# Mutating a minibinder against a Fur family regulator

The starting design is a helical minibinder of 84 residues, and the modelling cannot say with confidence how it sits on its target, a Fur family ferric uptake transcriptional regulator from Nocardiopsaceae.

Target sequence: MANTPKYDDAVLRVLGRGSRFRSCREILRDLDRSNPSASGPPSLSTIYRTVHRMSQEGVLDTIQSPEGERLYRRCRTPVRHYHLFCRVCGEVEEVDQVAEITEVVEKIQGMSDFDQVDHTFELTGVCPRCLSTARG

Starting design: NNKVSLEDYSKKQQKIFRKLLKKLIKAIKKGDAKKILKIIMKLVKKGASFKAIANEMDKIEKEFGSRQKQLFMEQFFELEKLNQ

The two are predicted to dock like this:
Amino acid sequence: MANTPKYDDAVLRVLGRGSRFRSCREILRDLDRSNPSASGPPSLSTIYRTVHRMSQEGVLDTIQSPEGERLYRRCRTPVRHYHLFCRVCGEVEEVDQVAEITEVVEKIQGMSDFDQVDHTFELTGVCPRCLSTARG
Amino acid sequence: NNKVSLEDYSKKQQKIFRKLLKKLIKAIKKGDAKKILKIIMKLVKKGASFKAIANEMDKIEKEFGSRQKQLFMEQFFELEKLNQ
């Protein structure tokens, strides 16, 4: 049975246009609060399937936090970009794709029998605001 | 394979699947990604549909923390993708 994307609009409303990344449990909790239903909320697995697909389609950005939890946000730009995460305050900055990284990945794939090679690239550092606080 | 419930399988198959699902639960709770993947692969090799596996795991999702559930879903999606 073909299902339309039942929860896509609700997920987008919960995420809004803010910069904050959220876990699937946070999305489910906020979805339950904002739209309580007589049939109850979707399962956590349903939210995972929804956001996984929306990420593959480029509708959502996804990062893995330093603690290992997968987080989601509405994608702000169609251009591939990387995320620079402040390990002190959690602020995230977007950084444009760097062609040299793509070239290295392609070279590694050419040296290997592996198929469908892809990569993720998350950076951590300390943002200027946190540096100013530490110095001050 | 279009079966969506474990009850749709033969009793012999159900017994095999439930034994493997018990091992899967333990591997998820330990956070052992390699063992999670191996057990999902064995379930599929023994004839379990991806939908039936997912439905059984949904019945017990309360037993897992967020990171445990995430780890299972990541291995599950990768295998499901490769099986297309």

All structures and binding effects here come from calculation, not experiment. Each round makes one mutation in the parent sequence, meaning the highest-ranked design so far, and is judged against it.

## Round 1: K69F

Binder Lys69 lies in helix 4 and, with the placement uncertain, has no reliable target partners. What happens when it becomes phenylalanine?

Computed binding goes up sharply, and K69F enters the parent sequence. Phe69 rests against Leu44 and Tyr48 on a target helix. These side chains offer a nonpolar surface, which probably suits an aromatic ring much better than a flexible, charged lysine.

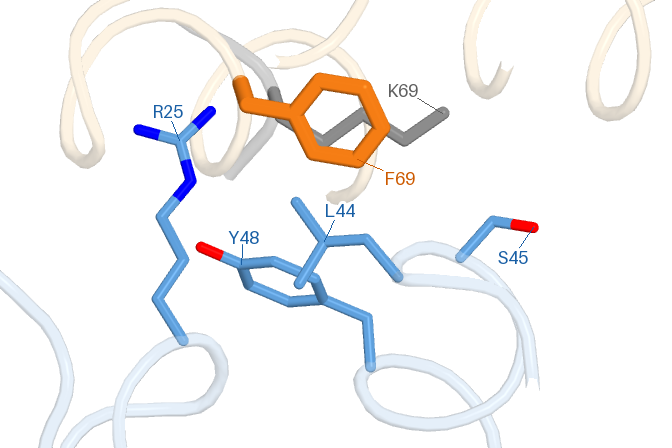
K69F with target Arg25, Leu44, Ser45 and Tyr48, showing the old side chain in gray, the new one in orange and target residues in blue. Throughout, dashed lines are the polar contacts of just the one model drawn; some don't hold up in repeat predictions, and the text doesn't count them.

## Round 2: L79A

Leu79, also in binder helix 4, makes no lasting contact with the target. Does trimming it to alanine matter?

The variant ranks higher, so L79A is carried forward alongside K69F. Ala79 has no consistent target partner either, and the contacts do not explain the gain. An indirect effect on how the helix settles is one possibility.

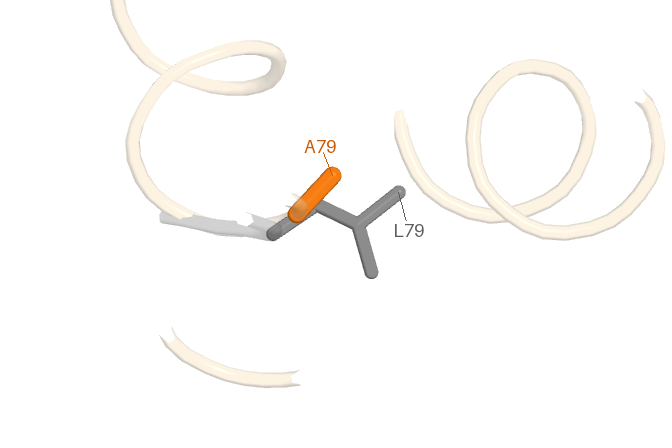
L79A, with no target residue near enough to be drawn.

## Round 3: M73F

Met73 in binder helix 4 lies against target Ser45 and Tyr48. How does phenylalanine fare in its place?

The mutation is predicted to be very damaging, and Met73 stays. Phe73 meets the same target residues, so the difficulty may be one of shape: a rigid ring cannot adapt to the surface as a slender, flexible methionine can.

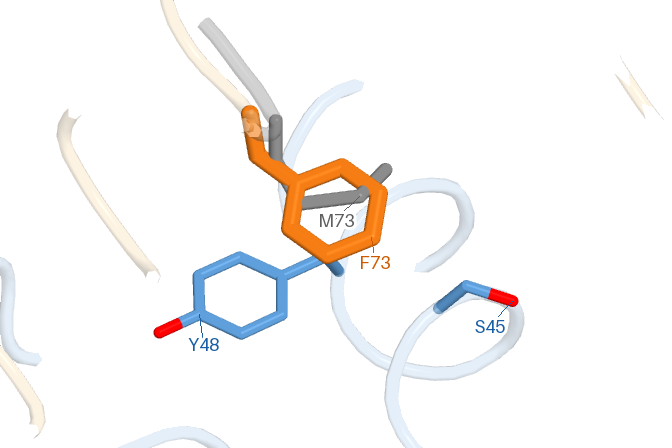
M73F beside target Ser45 and Tyr48.

## Round 4: S5K

Ser5 sits in a binder loop and has no regular contact with the target. What does a positively charged lysine do here?

It is predicted to be harmless but brings no gain, and the parent sequence keeps serine. Lys5 also fails to engage the target, which probably explains why the added charge matters so little.

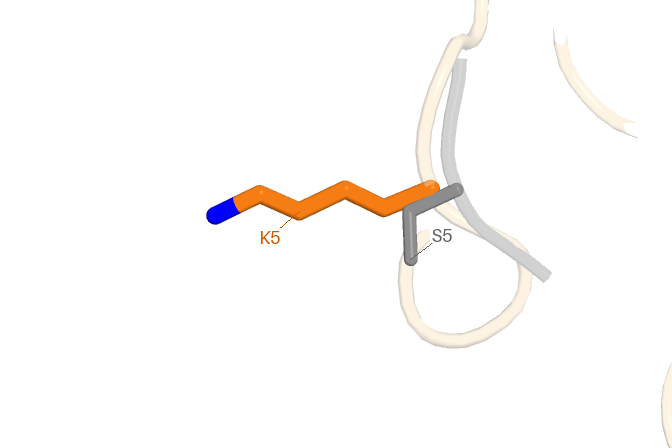
S5K, with no target residue within drawing range.

## Round 5: F77L

Phe77 in binder helix 4 leans on Tyr48, Arg49 and His52 of the target helix. What follows from exchanging it for leucine?

The modelled interaction gets weaker, and the mutation is dropped. Leu77 keeps only the contact with His52. Although still hydrophobic, leucine seems too small to span neighbouring turns of the target helix as the ring does.

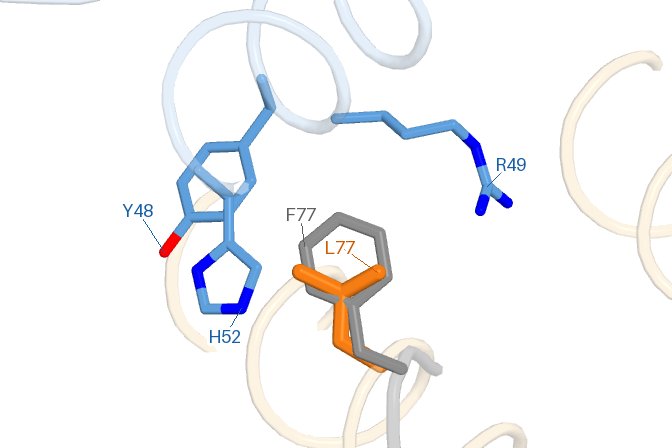
F77L with target Tyr48, Arg49 and His52.

## Round 6: M73L

Leucine is close to methionine in size and is also nonpolar. How does it perform in place of binder Met73, against target Ser45 and Tyr48?

Computed binding goes down steeply, so methionine is retained. Leu73 still touches both residues, but binder Asp58 no longer nestles against target Ser45, and binder Ser66 loses its hydrogen bond and packing with target Glu69. The branched side chain may shift the binder enough to disturb other parts of the interface.

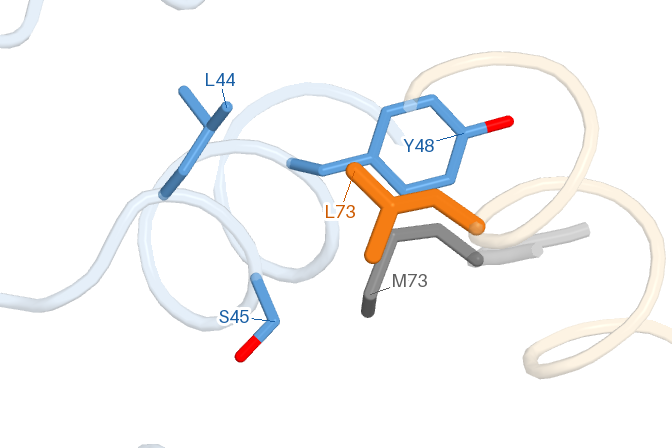
M73L near target Leu44, Ser45 and Tyr48.

## Round 7: R67K

Arg67 in binder helix 4 hydrogen-bonds to the backbone of Glu67, in a target loop, and lies against that residue and target Gly68. What is the effect of switching to lysine?

The swap is predicted to be tolerated, with no advantage, and is not adopted. Lys67 preserves the hydrogen bond and the Gly68 contact while giving up the packing against Glu67. Either long, positively charged donor appears able to serve here.

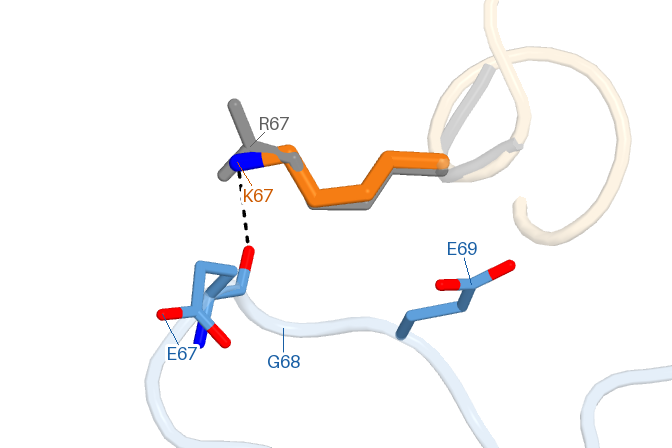
R67K with target Glu67, Gly68 and Glu69.

## Round 8: E61Q

Glu61 in binder helix 3 forms a salt bridge with target Arg25, hydrogen-bonds to it through its own backbone, and touches target Leu44. What if glutamine removes the charge?

The ranking is about the same, and Glu61 remains. Gln61 keeps the backbone bond and the Leu44 contact, and a hydrogen bond to Arg25 replaces the salt bridge. This suggests that the negative charge is dispensable.

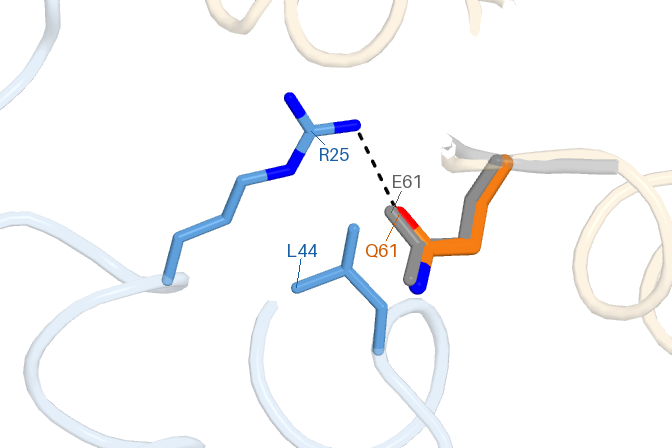
E61Q beside target Arg25 and Leu44.

## Round 9: E80G

Glu80, late in binder helix 4, makes a salt bridge with target Arg49. How does the design respond to glycine, which has no side chain?

Computed binding holds roughly steady, leaving the parent sequence as it is. The salt bridge disappears, and Gly80 has no persistent target contact. Such charge pairs often contribute little when water can solvate both partners, which may be the case here.

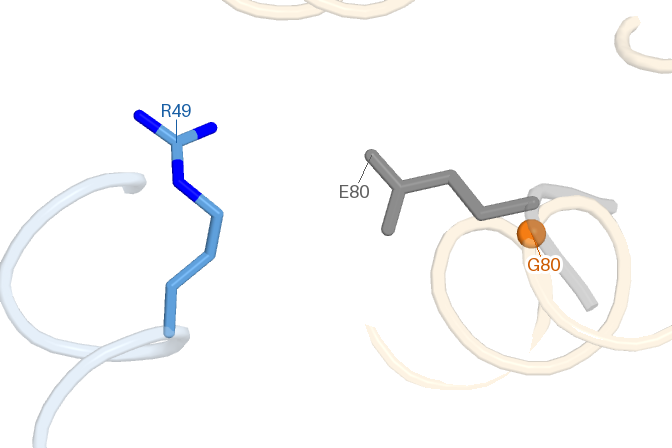
E80G with target Arg49.

## Round 10: E61A

Binder Glu61 reaches target Arg25 and Leu44 with its side chain and also holds Arg25 with its backbone. What comes of shortening it to alanine?

This mutation is predicted to be harmless, though it is not taken forward. Ala61 retains only the backbone hydrogen bond to Arg25. Glutamate, glutamine and alanine all share that bond and rank alike, so the side chain seems to add little.

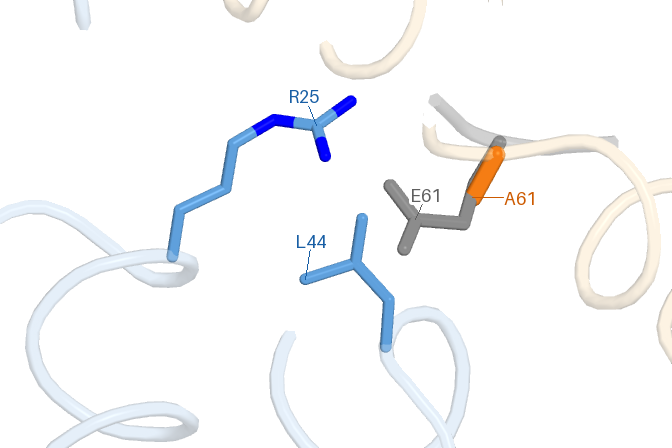
E61A near target Arg25 and Leu44.

## Round 11: F64S

Phe64, in the binder loop before helix 4, uses its backbone to hydrogen-bond to target Arg25. Does a small, polar serine make a difference?

The variant ranks lower and is set aside. Ser64 only grazes Arg25, without the hydrogen bond, and binder Ser66 loses its packing against target Glu69. The phenylalanine may shape the loop so that its backbone faces the target correctly.

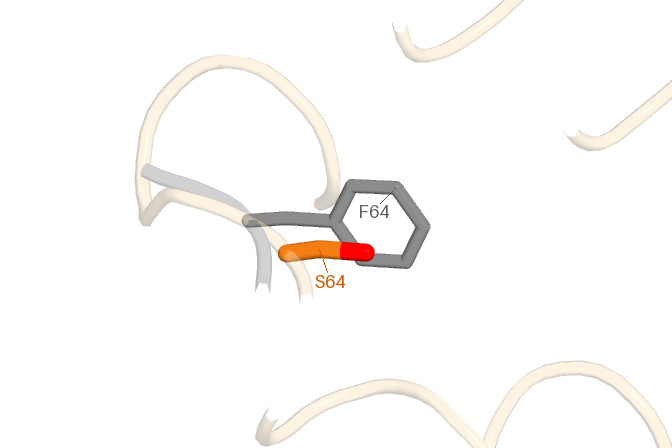
F64S, with no target residue close enough to appear.

## Round 12: K62E

Lys62 in binder helix 3 makes only glancing contact with target Arg25. What does reversing its charge with glutamate do?

The modelled interaction is essentially unchanged, and lysine stays. Glu62 likewise just brushes Arg25. Opposite charges could attract, but this position is probably too peripheral to form a useful pair.

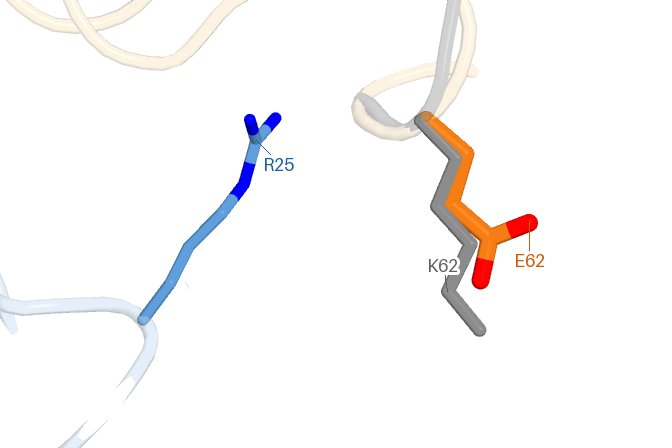
K62E with target Arg25.

## Round 13: M73A

Binder Met73 extends to target Ser45 and Tyr48. What happens when alanine cuts it back to a methyl group?

The design ranks far lower and is discarded. The binder can no longer be placed reliably on the target. Taken with the phenylalanine and leucine results, this suggests that the site needs filling by a long, unbranched, flexible side chain.

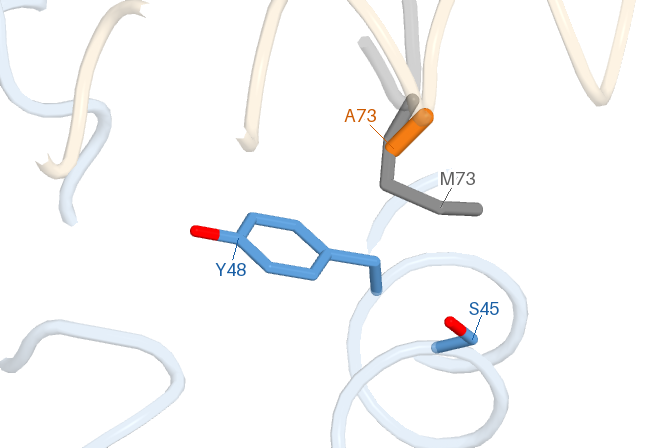
M73A with target Ser45 and Tyr48.

## Round 14: F69I

Binder Phe69 covers target Leu44 and Tyr48. How does isoleucine, a branched hydrophobic residue, compare?

It is predicted to be severely harmful, so Phe69 is kept. Ile69 contacts the same residues, but the nearby hydrogen bonds rearrange. Binder Asp58 loses its bond and packing with target Ser43 and its bond to the backbone of target Ser45. Meanwhile, binder Glu61 gains bonds to target Ser45 and to the backbones of Leu44 and Ser45. The binder may sit differently without the broad ring, and the new bonds apparently cannot compensate.

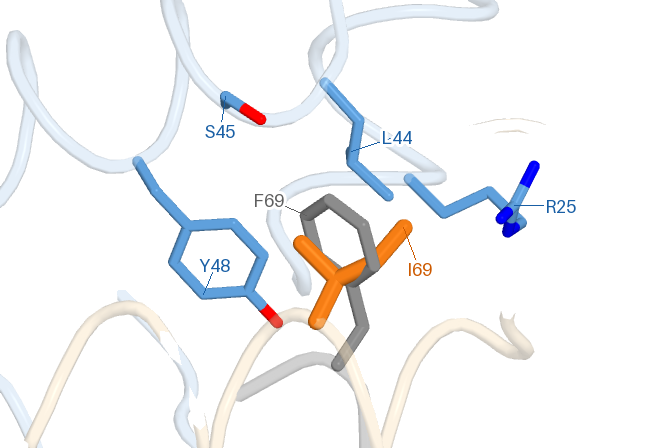
F69I among target Arg25, Leu44, Ser45 and Tyr48.

## Round 15: F77N

The ring of binder Phe77 spans target Tyr48, Arg49 and His52, all of which can form hydrogen bonds. What results from offering them a polar asparagine?

Computed binding goes down, and the parent sequence stands. Asn77 makes only faint contact with Arg49 and His52. Binder Met73 gains a contact with target Arg49, while binder Phe69 loses its hold on target Tyr48. As with leucine, the likely cost is the missing ring surface.

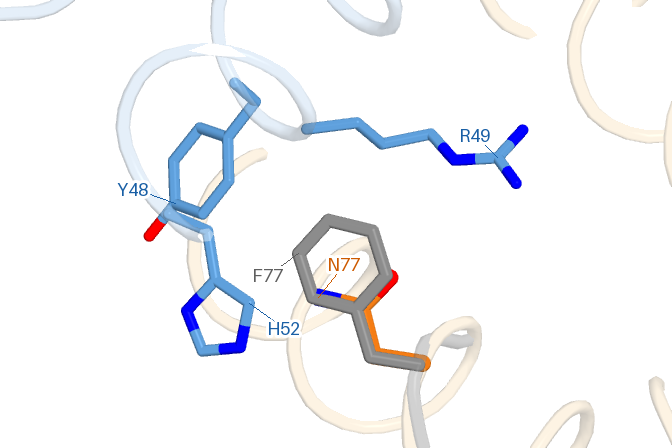
F77N beside target Tyr48, Arg49 and His52.

## Round 16: Q70Y

Gln70 in binder helix 4 fits against target Tyr48, Glu69 and Arg70, and hydrogen-bonds to the backbone of Gly68 and Arg70 in a target strand. How does tyrosine do here?

The modelled interaction weakens, and glutamine is retained. Tyr70 touches Tyr48 and Arg70 and hydrogen-bonds to the latter, but the backbone bonds and the Glu69 contact are gone. Glutamine's amide, with its paired donor and acceptor, probably matches the strand backbone better than a bulky phenol does.

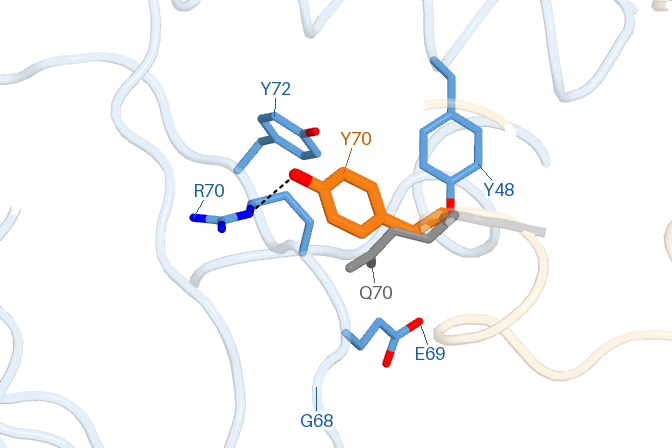
Q70Y with target Tyr48, Gly68, Glu69, Arg70 and Tyr72.

## The final design and what the target favors

The best design overall carries K69F and L79A. It ranks far higher than the start, and its interface is predicted with confidence.

Final sequence: NNKVSLEDYSKKQQKIFRKLLKKLIKAIKKGDAKKILKIIMKLVKKGASFKAIANEMDKIEKEFGSRQFQLFMEQFFEAEKLNQ

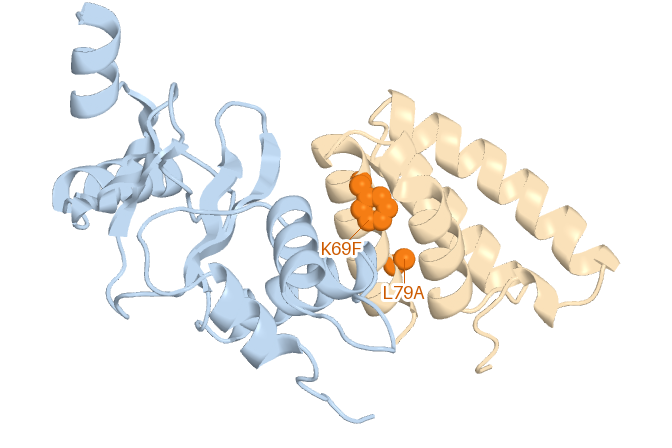
The final complex, with the target in pale blue, the binder in pale orange and the side chains changed by K69F and L79A as orange spheres.

The predictions favor a hydrophobic face on binder helix 4 gathered around target Tyr48: an aromatic ring at position 69, a flexible methionine at 73 and another ring at 77. Shape appears to matter as well as hydrophobicity, since the nonpolar alternatives tried at these positions all rank lower, especially at 69 and 73.

Around that core, they favor binder Gln70 for bonding to the target strand, Phe64 in the loop that meets target Arg25, and alanine over leucine at position 79. Binder Asp58 hydrogen-bonds to target Ser43 and Ser45, and binder Ser66 to target Arg25 and Glu69, although neither position is tested directly. Binder positions 5, 61, 62, 67 and 80 accept the substitutions tried, even those that remove a salt bridge.

The changes to avoid in the binder, by these predictions, are lysine or isoleucine at 69, a ring, branch or truncation at 73, smaller side chains at 64 or 77, and tyrosine in place of the amide at 70.